Scientist: How can a nanobody grip a site made largely of strands, where polar groups lie among aromatic rings and positive charges? The target is a surface antigen domain-containing protein from Alphaproteobacteria, possibly just one domain of it.

The target sequence is: MSDEPALGSSDEAIASRNLQQALEKSLSGESLRWQNPSNGTSGTVTPVSTWKTANGTYCRSYRERITLGSGESVRRNGVACRSPEAVWRAT

The starting nanobody is: EVQLVESGGGVVQPGGSLRLSCAASGFTFSSYHMSWVRQAPGKGPEWVSWINKGGSSTFYADSVKGRFTISRDNSKNTLYLQMNSLRPEDTALYYCARDSGSPDDDDEGYSSQGTLVTVSS

Structure prediction before any mutation:
Amino acid sequence: MSDEPALGSSDEAIASRNLQQALEKSLSGESLRWQNPSNGTSGTVTPVSTWKTANGTYCRSYRERITLGSGESVRRNGVACRSPEAVWRAT
Amino acid sequence: EVQLVESGGGVVQPGGSLRLSCAASGFTFSSYHMSWVRQAPGKGPEWVSWINKGGSSTFYADSVKGRFTISRDNSKNTLYLQMNSLRPEDTALYYCARDSGSPDDDDEGYSSQGTLVTVSS
Repeated sequence: MSDEPALGSSDEAIASRNLQQALEKSLSGESLRWQNPSNGTSGTVTPVSTWKTANGTYCRSYRERITLGSGESVRRNGVACRSPEAVWRAT
Repeated sequence: EVQLVESGGGVVQPGGSLRLSCAASGFTFSSYHMSWVRQAPGKGPEWVSWINKGGSSTFYADSVKGRFTISRDNSKNTLYLQMNSLRPEDTALYYCARDSGSPDDDDEGYSSQGTLVTVSS
């Protein structure tokens, strides 16, 4: 299934690494910025809510704000939970 | 000991309304941001809404924005979720959660066991 937002694969790779770092290390409300110098796309991710499920698993909600090289804005929201391998997996 | 106990779930027809309550005890409620989270059968958790400790700032998932309202009454140690214009896809276990601020912050995170909301015609 193709991705309808205009992010390319290099943008998604950078955003994915930035998301992992933000979810693991940033406080709620603290934005973590990224940039793709090859095309001028940039973005931030901000964790919003952080909670622990009854099973002891941490989950966080987050917001992404992305500005494409064209100047067009993309907003994405999500929830991810921390796996036993210390990788945050989107739900 | 920390306790979060929610109530107000039930079965409702599409277009209906429900108000969920979450009663907090065992901690200083007014010092914590709070969230509502839901989980449909067989699905992962979906964050619904968040409110800061003073009640002055709120955020909503796009899927509920305009229909749901989070609020709190710090004098009663209670968090609320007003759910209007309910749809079948809102069917889920709803639980309230104390925000920890980070995933490793002295194990401050906590969530309730949940109350079932079923929206069915």

Colleague: Burying polar groups requires replacing their hydrogen bonds to water. All structures and outcomes here are computed rather than measured, so every binding effect is a prediction. Numbering runs sequentially along each chain, and residues are the binder's unless marked as the target's.

Scientist: What do S100F, G101L and S102R do in the first round?

Colleague: The trio ranks better and becomes the current lead. Phe100 keeps serine's backbone pairing with target Thr50 and adds packing against target Thr50 and Tyr58. Leu101 retains backbone bonds to target Ser28 and Arg60, while Arg102 rests on target Leu27, which serine only grazed. The added burial probably helps, though no edit earns individual credit.

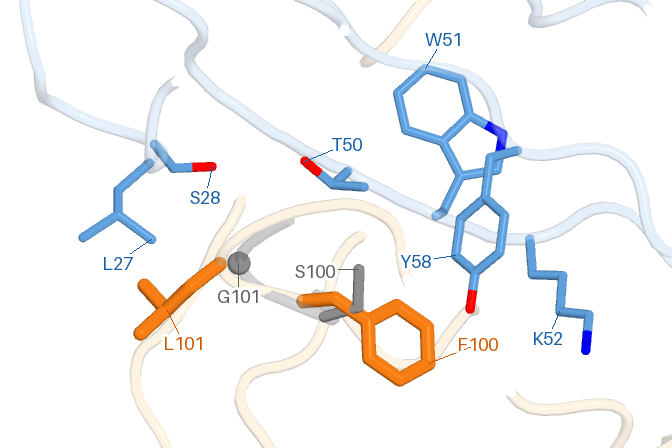
G101L and S100F near target Ser28, Thr50 and Tyr58, with old side chains gray, new ones orange and target residues blue. Here and below, any dashes link polar atoms that lie close in one sampled model; the text goes by what most predictions agree on, which may be fewer bonds.

Scientist: What about D99H?

Colleague: It ranks far worse than the current lead. Asp99 hydrogen-bonds to target Ser49 and the target Thr50 backbone. Histidine still touches that serine but makes neither bond.

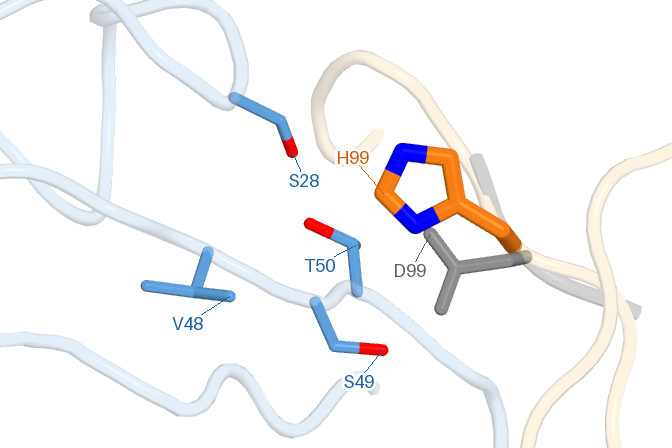
D99H beside target Ser49 and Thr50.

Scientist: And D99M?

Colleague: The predicted effect is neutral, so Asp99 stays. Methionine loses the same bonds, so their loss alone cannot explain histidine's result. Its flexible chain may fit more easily, and new contacts between Tyr95 and target Trp51 may compensate.

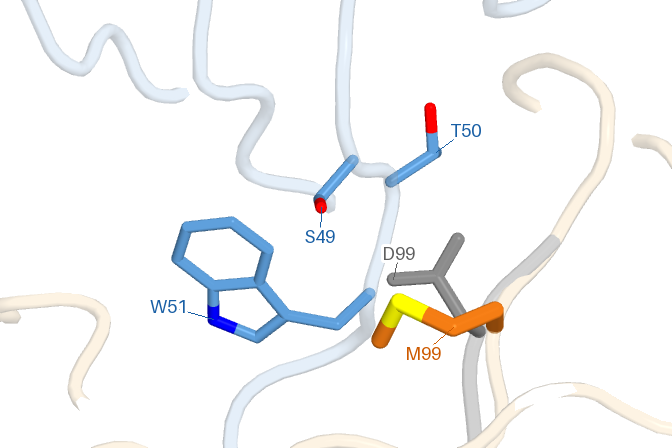
D99M with target Ser49, Thr50 and Trp51.

Scientist: How does P103I fare?

Colleague: It ranks about the same and is not kept. Both side chains lie against target Tyr58 and Trp88, and isoleucine trades target Arg60 for target Arg82, apparently an even exchange.

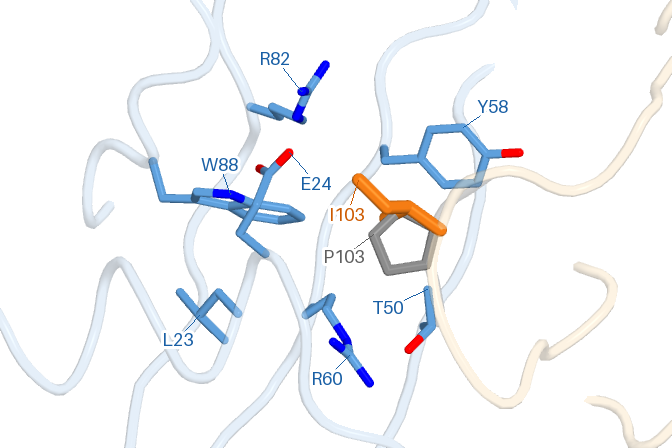
P103I near target Tyr58, Arg60, Arg82 and Trp88.

Scientist: What happens with D104E, D107R and Y110L?

Colleague: The predicted effect is strongly negative. Leu110 gives up tyrosine's packing along target Lys52, Thr53 and Ala54 and its hydrogen bond there. Position 104 loses its backbone bond to target Tyr58. Arg107 finds no stable partner, perhaps repelled by target Lys52.

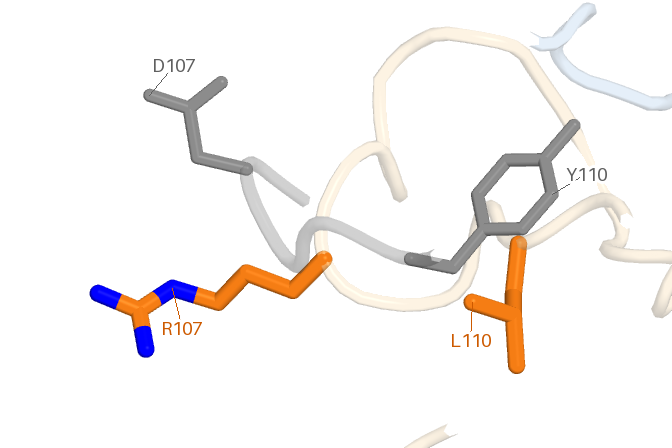
Y110L and D107R, with the old binder laid onto the new pose.

Scientist: And L101G, R102S and P103V together?

Colleague: They underperform badly in silico. Val103 lacks proline's contact with target Arg60, and Phe100 loses one bond to target Thr50. Positions 101 and 102 keep their partners, so the contacts hardly explain so large a drop.

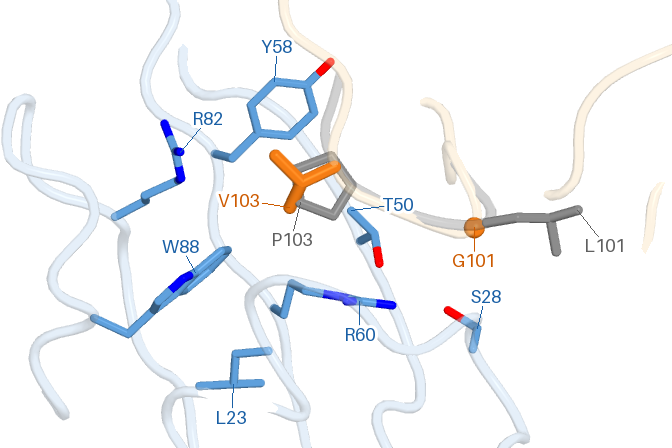
P103V and L101G near target Ser28, Tyr58 and Arg60.

Scientist: What does R98Q do?

Colleague: It is computed to be favorable and joins the current lead. Both residues merely brush target Thr50 and Trp51, suggesting an indirect effect. Elsewhere, Tyr95 bonds to target Trp51, Arg102 bonds to the target Lys25 backbone, and Asp105 forms a salt bridge with target Arg82.

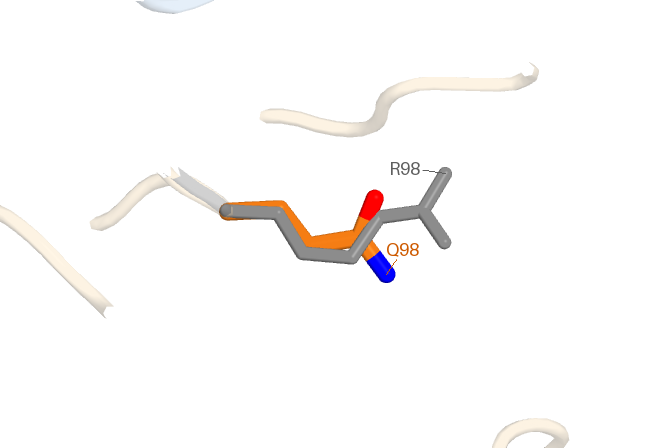
R98Q, with no target residue close enough to draw.

Scientist: How about D99P?

Colleague: This ranks far worse. Aspartate's bonds to target Ser49 and Thr50 give way to a complex that cannot be modeled reliably. Proline's rigid ring may distort the neighboring backbone pairing.

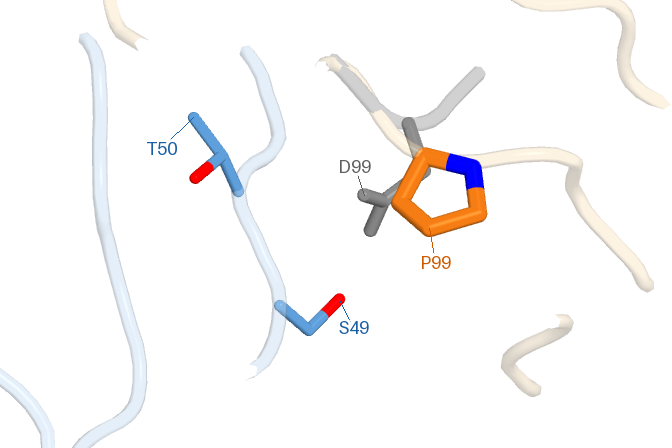
D99P with target Ser49 and Thr50.

Scientist: What comes of S35T, F100Y and P103S?

Colleague: The predicted effect is negative. Thr35 and Tyr100 preserve the earlier hydrogen bonds and add contact with target Trp51, but Ser103 loses target Arg60, and the Asp105 salt bridge disappears. A small polar residue may poorly suit the rings of target Tyr58 and Trp88.

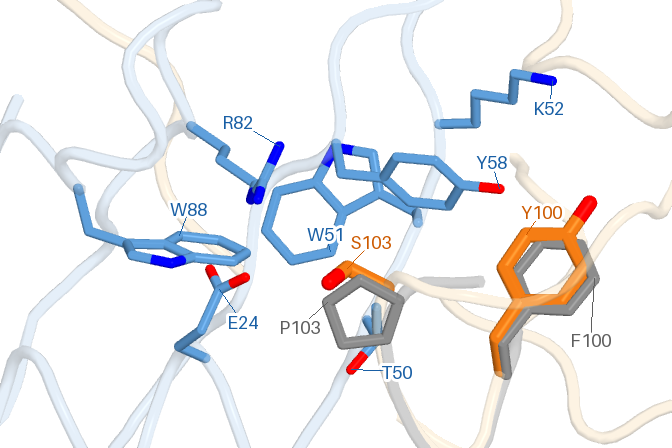
F100Y and P103S near target Trp51, Tyr58 and Trp88.

Scientist: And S35Q, Q98H and R102Y?

Colleague: That round underperforms in silico. Gln35 adds a bond to the target Thr50 backbone, and position 98 stays peripheral. Tyr102 replaces arginine's bond to target Lys25 with packing, while Trp47 and Asp99 lose interactions with target Ser49. Those losses may outweigh the gains.

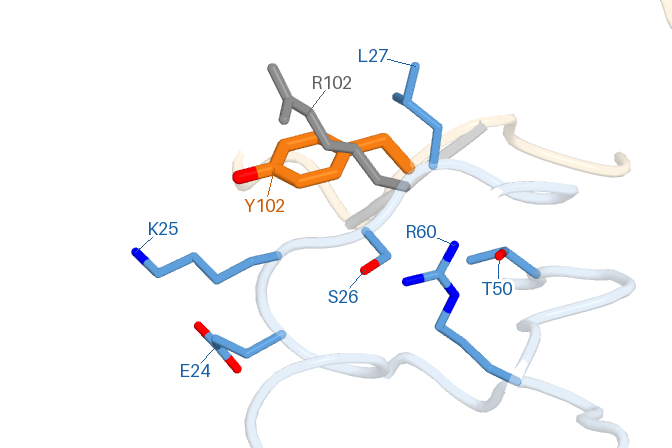
R102Y beside target Lys25 and Leu27.

Scientist: What about W50L with P103V?

Colleague: The pair outperforms the current lead in silico and is carried forward. Leu50 lightly touches target Val48, where tryptophan had no steady contact. Val103 keeps target Tyr58 and Trp88 but loses target Arg60. These contacts leave the gain unexplained, though valine's presence here suggests that the earlier drop with P103V owed more to L101G and R102S.

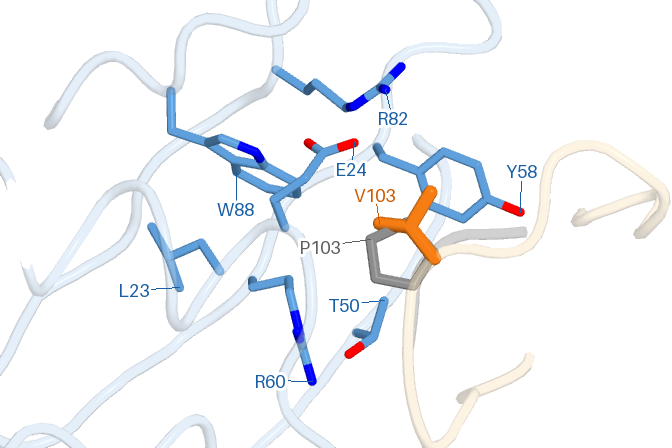
P103V near target Tyr58, Arg60 and Trp88.

Scientist: How do G109W and Y110M fare?

Colleague: They are computed to be strongly unfavorable. The old residues only skim target Lys52. Trp109 now covers target Ala54, Asn55 and Gly56, and Met110 makes little contact, but Ser111 loses its bond to the target Lys52 backbone. Glycine's flexibility may matter more than extra packing.

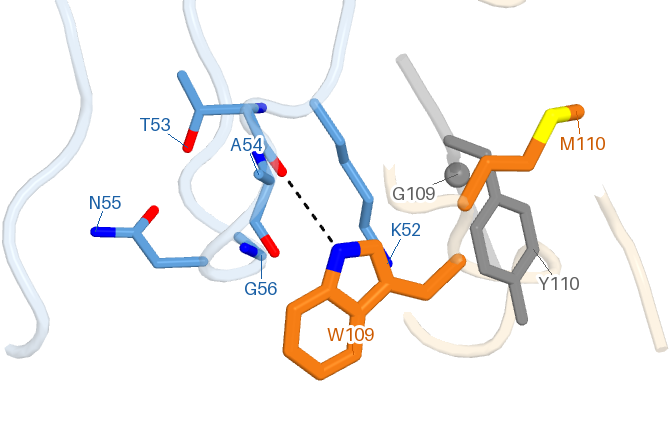
G109W and Y110M along target Lys52 through Gly56.

Scientist: And L101M, E108Y and G109L?

Colleague: The set ranks far worse. Met101 keeps leucine's backbone bonds and adds packing against target Leu27 and Ser28, while positions 108 and 109 remain marginal. Ser35 and Asp99 lose their bonds to target Ser49, and Tyr95 its bond to target Trp51, possibly because the loop shifts.

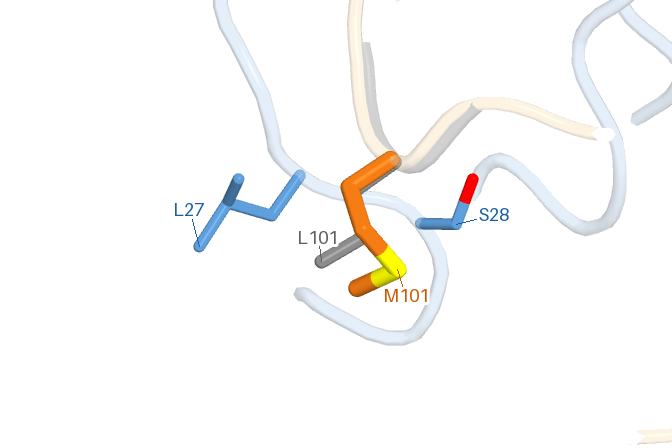
L101M beside target Leu27 and Ser28.

Scientist: What do D99Q, F100L and G109Y give?

Colleague: The predicted effect is large and negative. Gln99 preserves aspartate's hydrogen bonds, but Leu100 loses one to target Thr50 despite wider packing, and Ser35 loses its bond to target Ser49. Tyr109 gains no contact. Replacing Gly109 is again a suspect, though it is not isolated.

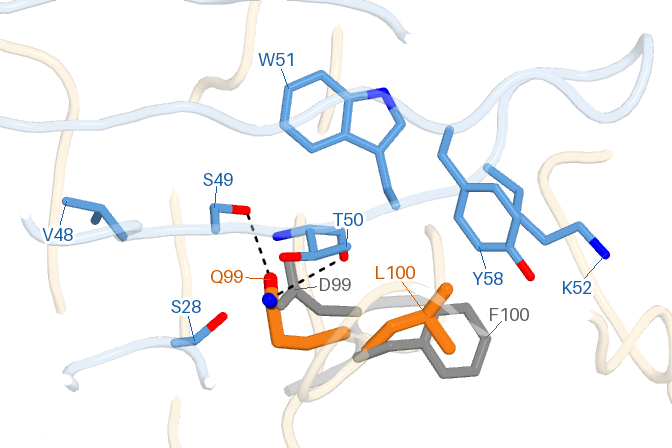
F100L and D99Q near target Ser49, Thr50 and Tyr58.

Scientist: What about V103N, D104E and D107F?

Colleague: In silico, they underperform by a wide margin. Positions 103 and 104 keep their partners, but Phe107 loses aspartate's backbone bond to target Lys52. Removing an acid near that lysine may hurt, as may setting polar Asn103 against aromatic rings.

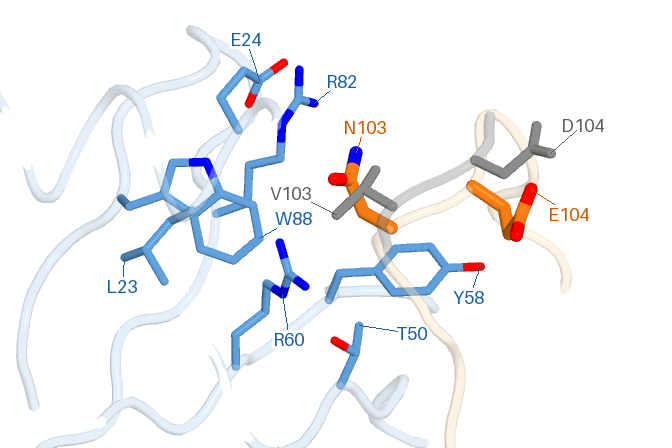
V103N and D104E with target Tyr58 and Trp88.

Scientist: And F100H alone?

Colleague: It ranks worse. Histidine makes the same bonds and packing with target Thr50, so the contacts give no reason. Its more polar ring plausibly costs more to bury.

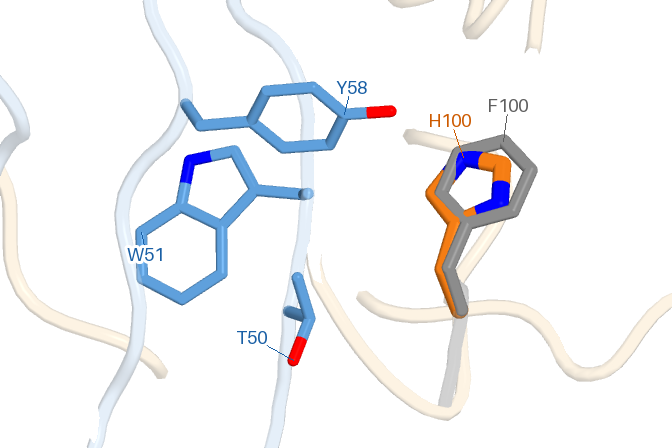
F100H beside target Thr50, Trp51 and Tyr58.

Scientist: How about L50W, F100R and G109L?

Colleague: This combination is computed to be highly unfavorable. Arg100 keeps phenylalanine's backbone bonds but brings positive charge near target Lys52, whose bonds to Asp107 and Ser111 vanish. Trp50 and Leu109 offer almost no contact. Repulsion is one plausible contributor.

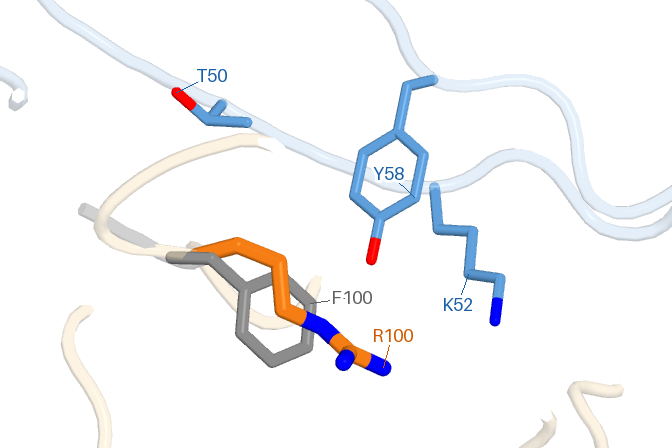
F100R near target Thr50, Lys52 and Tyr58.

Scientist: What happens with R102F, V103W and D107V?

Colleague: They rank far worse. The old residues contact target Leu27, Tyr58, Trp88 and Lys52, whereas the variant has no trustworthy placement. Tryptophan may be too bulky at 103, but that is conjecture.

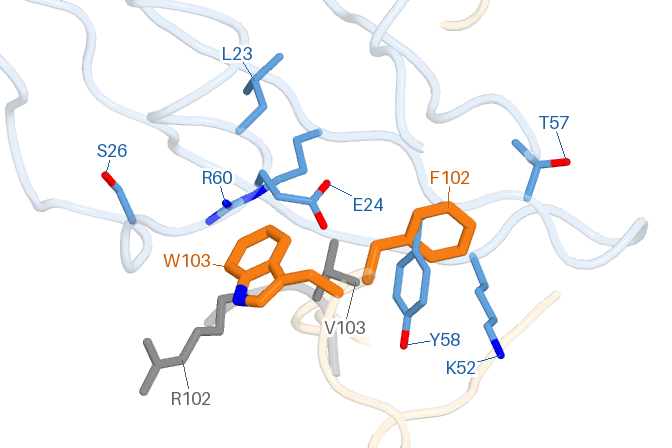
V103W and R102F laid onto the earlier design's pose, near target Ser26, Tyr58 and Arg60.

Scientist: And S35H, F100N and L101H?

Colleague: Their predicted effect is sharply negative. These positions previously bonded to target Ser49, Thr50, Ser28 and Arg60, and the new arrangement is too uncertain to read. Crowding at 35 and greater polarity in the loop could both contribute.

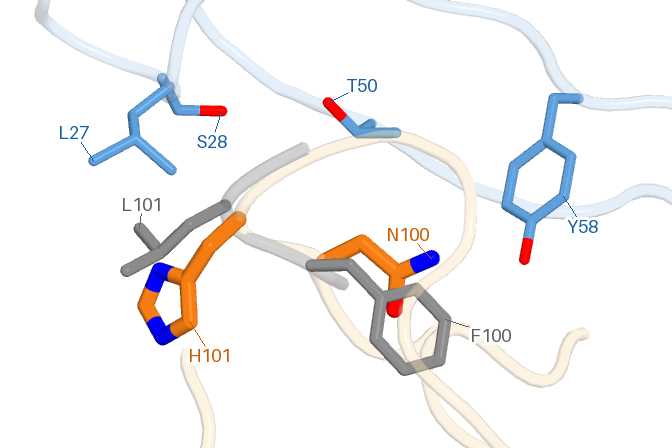
L101H and F100N with target Leu27, Ser28, Thr50 and Tyr58.

Scientist: Which design comes out best overall?

Colleague: The one carrying W50L, R98Q, S100F, G101L, S102R and P103V. It ranks far better than the start, with a confidently predicted interface.

Its sequence is: EVQLVESGGGVVQPGGSLRLSCAASGFTFSSYHMSWVRQAPGKGPEWVSLINKGGSSTFYADSVKGRFTISRDNSKNTLYLQMNSLRPEDTALYYCAQDFLRVDDDDEGYSSQGTLVTVSS

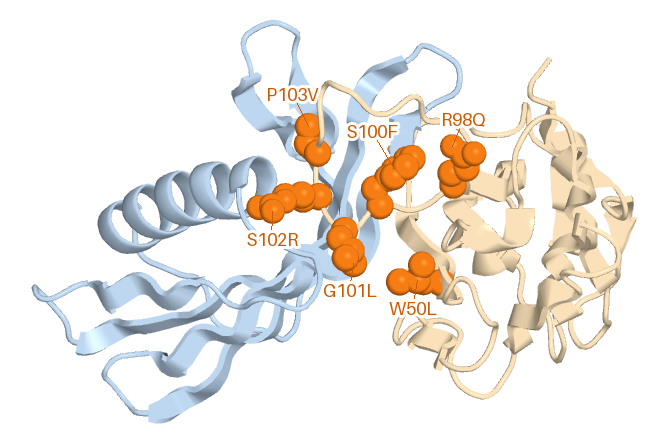
The whole final complex, with the target pale blue, the binder pale orange and side chains that differ from the start as orange spheres.

Scientist: So what does this target want from a binder?

Colleague: The predictions favor a loop whose backbone at 100 and 101 pairs with target Thr50 and Ser28. Beside it, Val37, Trp47, Tyr95 and Ala97 surround target Trp51, while Ser35 and Asp99 hydrogen-bond to target Ser49.

Among side chains, they favor nonpolar phenylalanine over histidine at 100, neutral glutamine over arginine at 98, and aspartate or flexible methionine at 99. Evidence from combined edits supports Leu50, Leu101 and Arg102, the last lying against target Leu27. A modest hydrophobic residue at 103 appears to suit target Tyr58 and Trp88.

They disfavor histidine or proline at 99. Less certainly, because those edits come in groups, they argue against polar residues at 103, bulk in place of Gly109, replacing Asp107, and positive charge near target Lys52.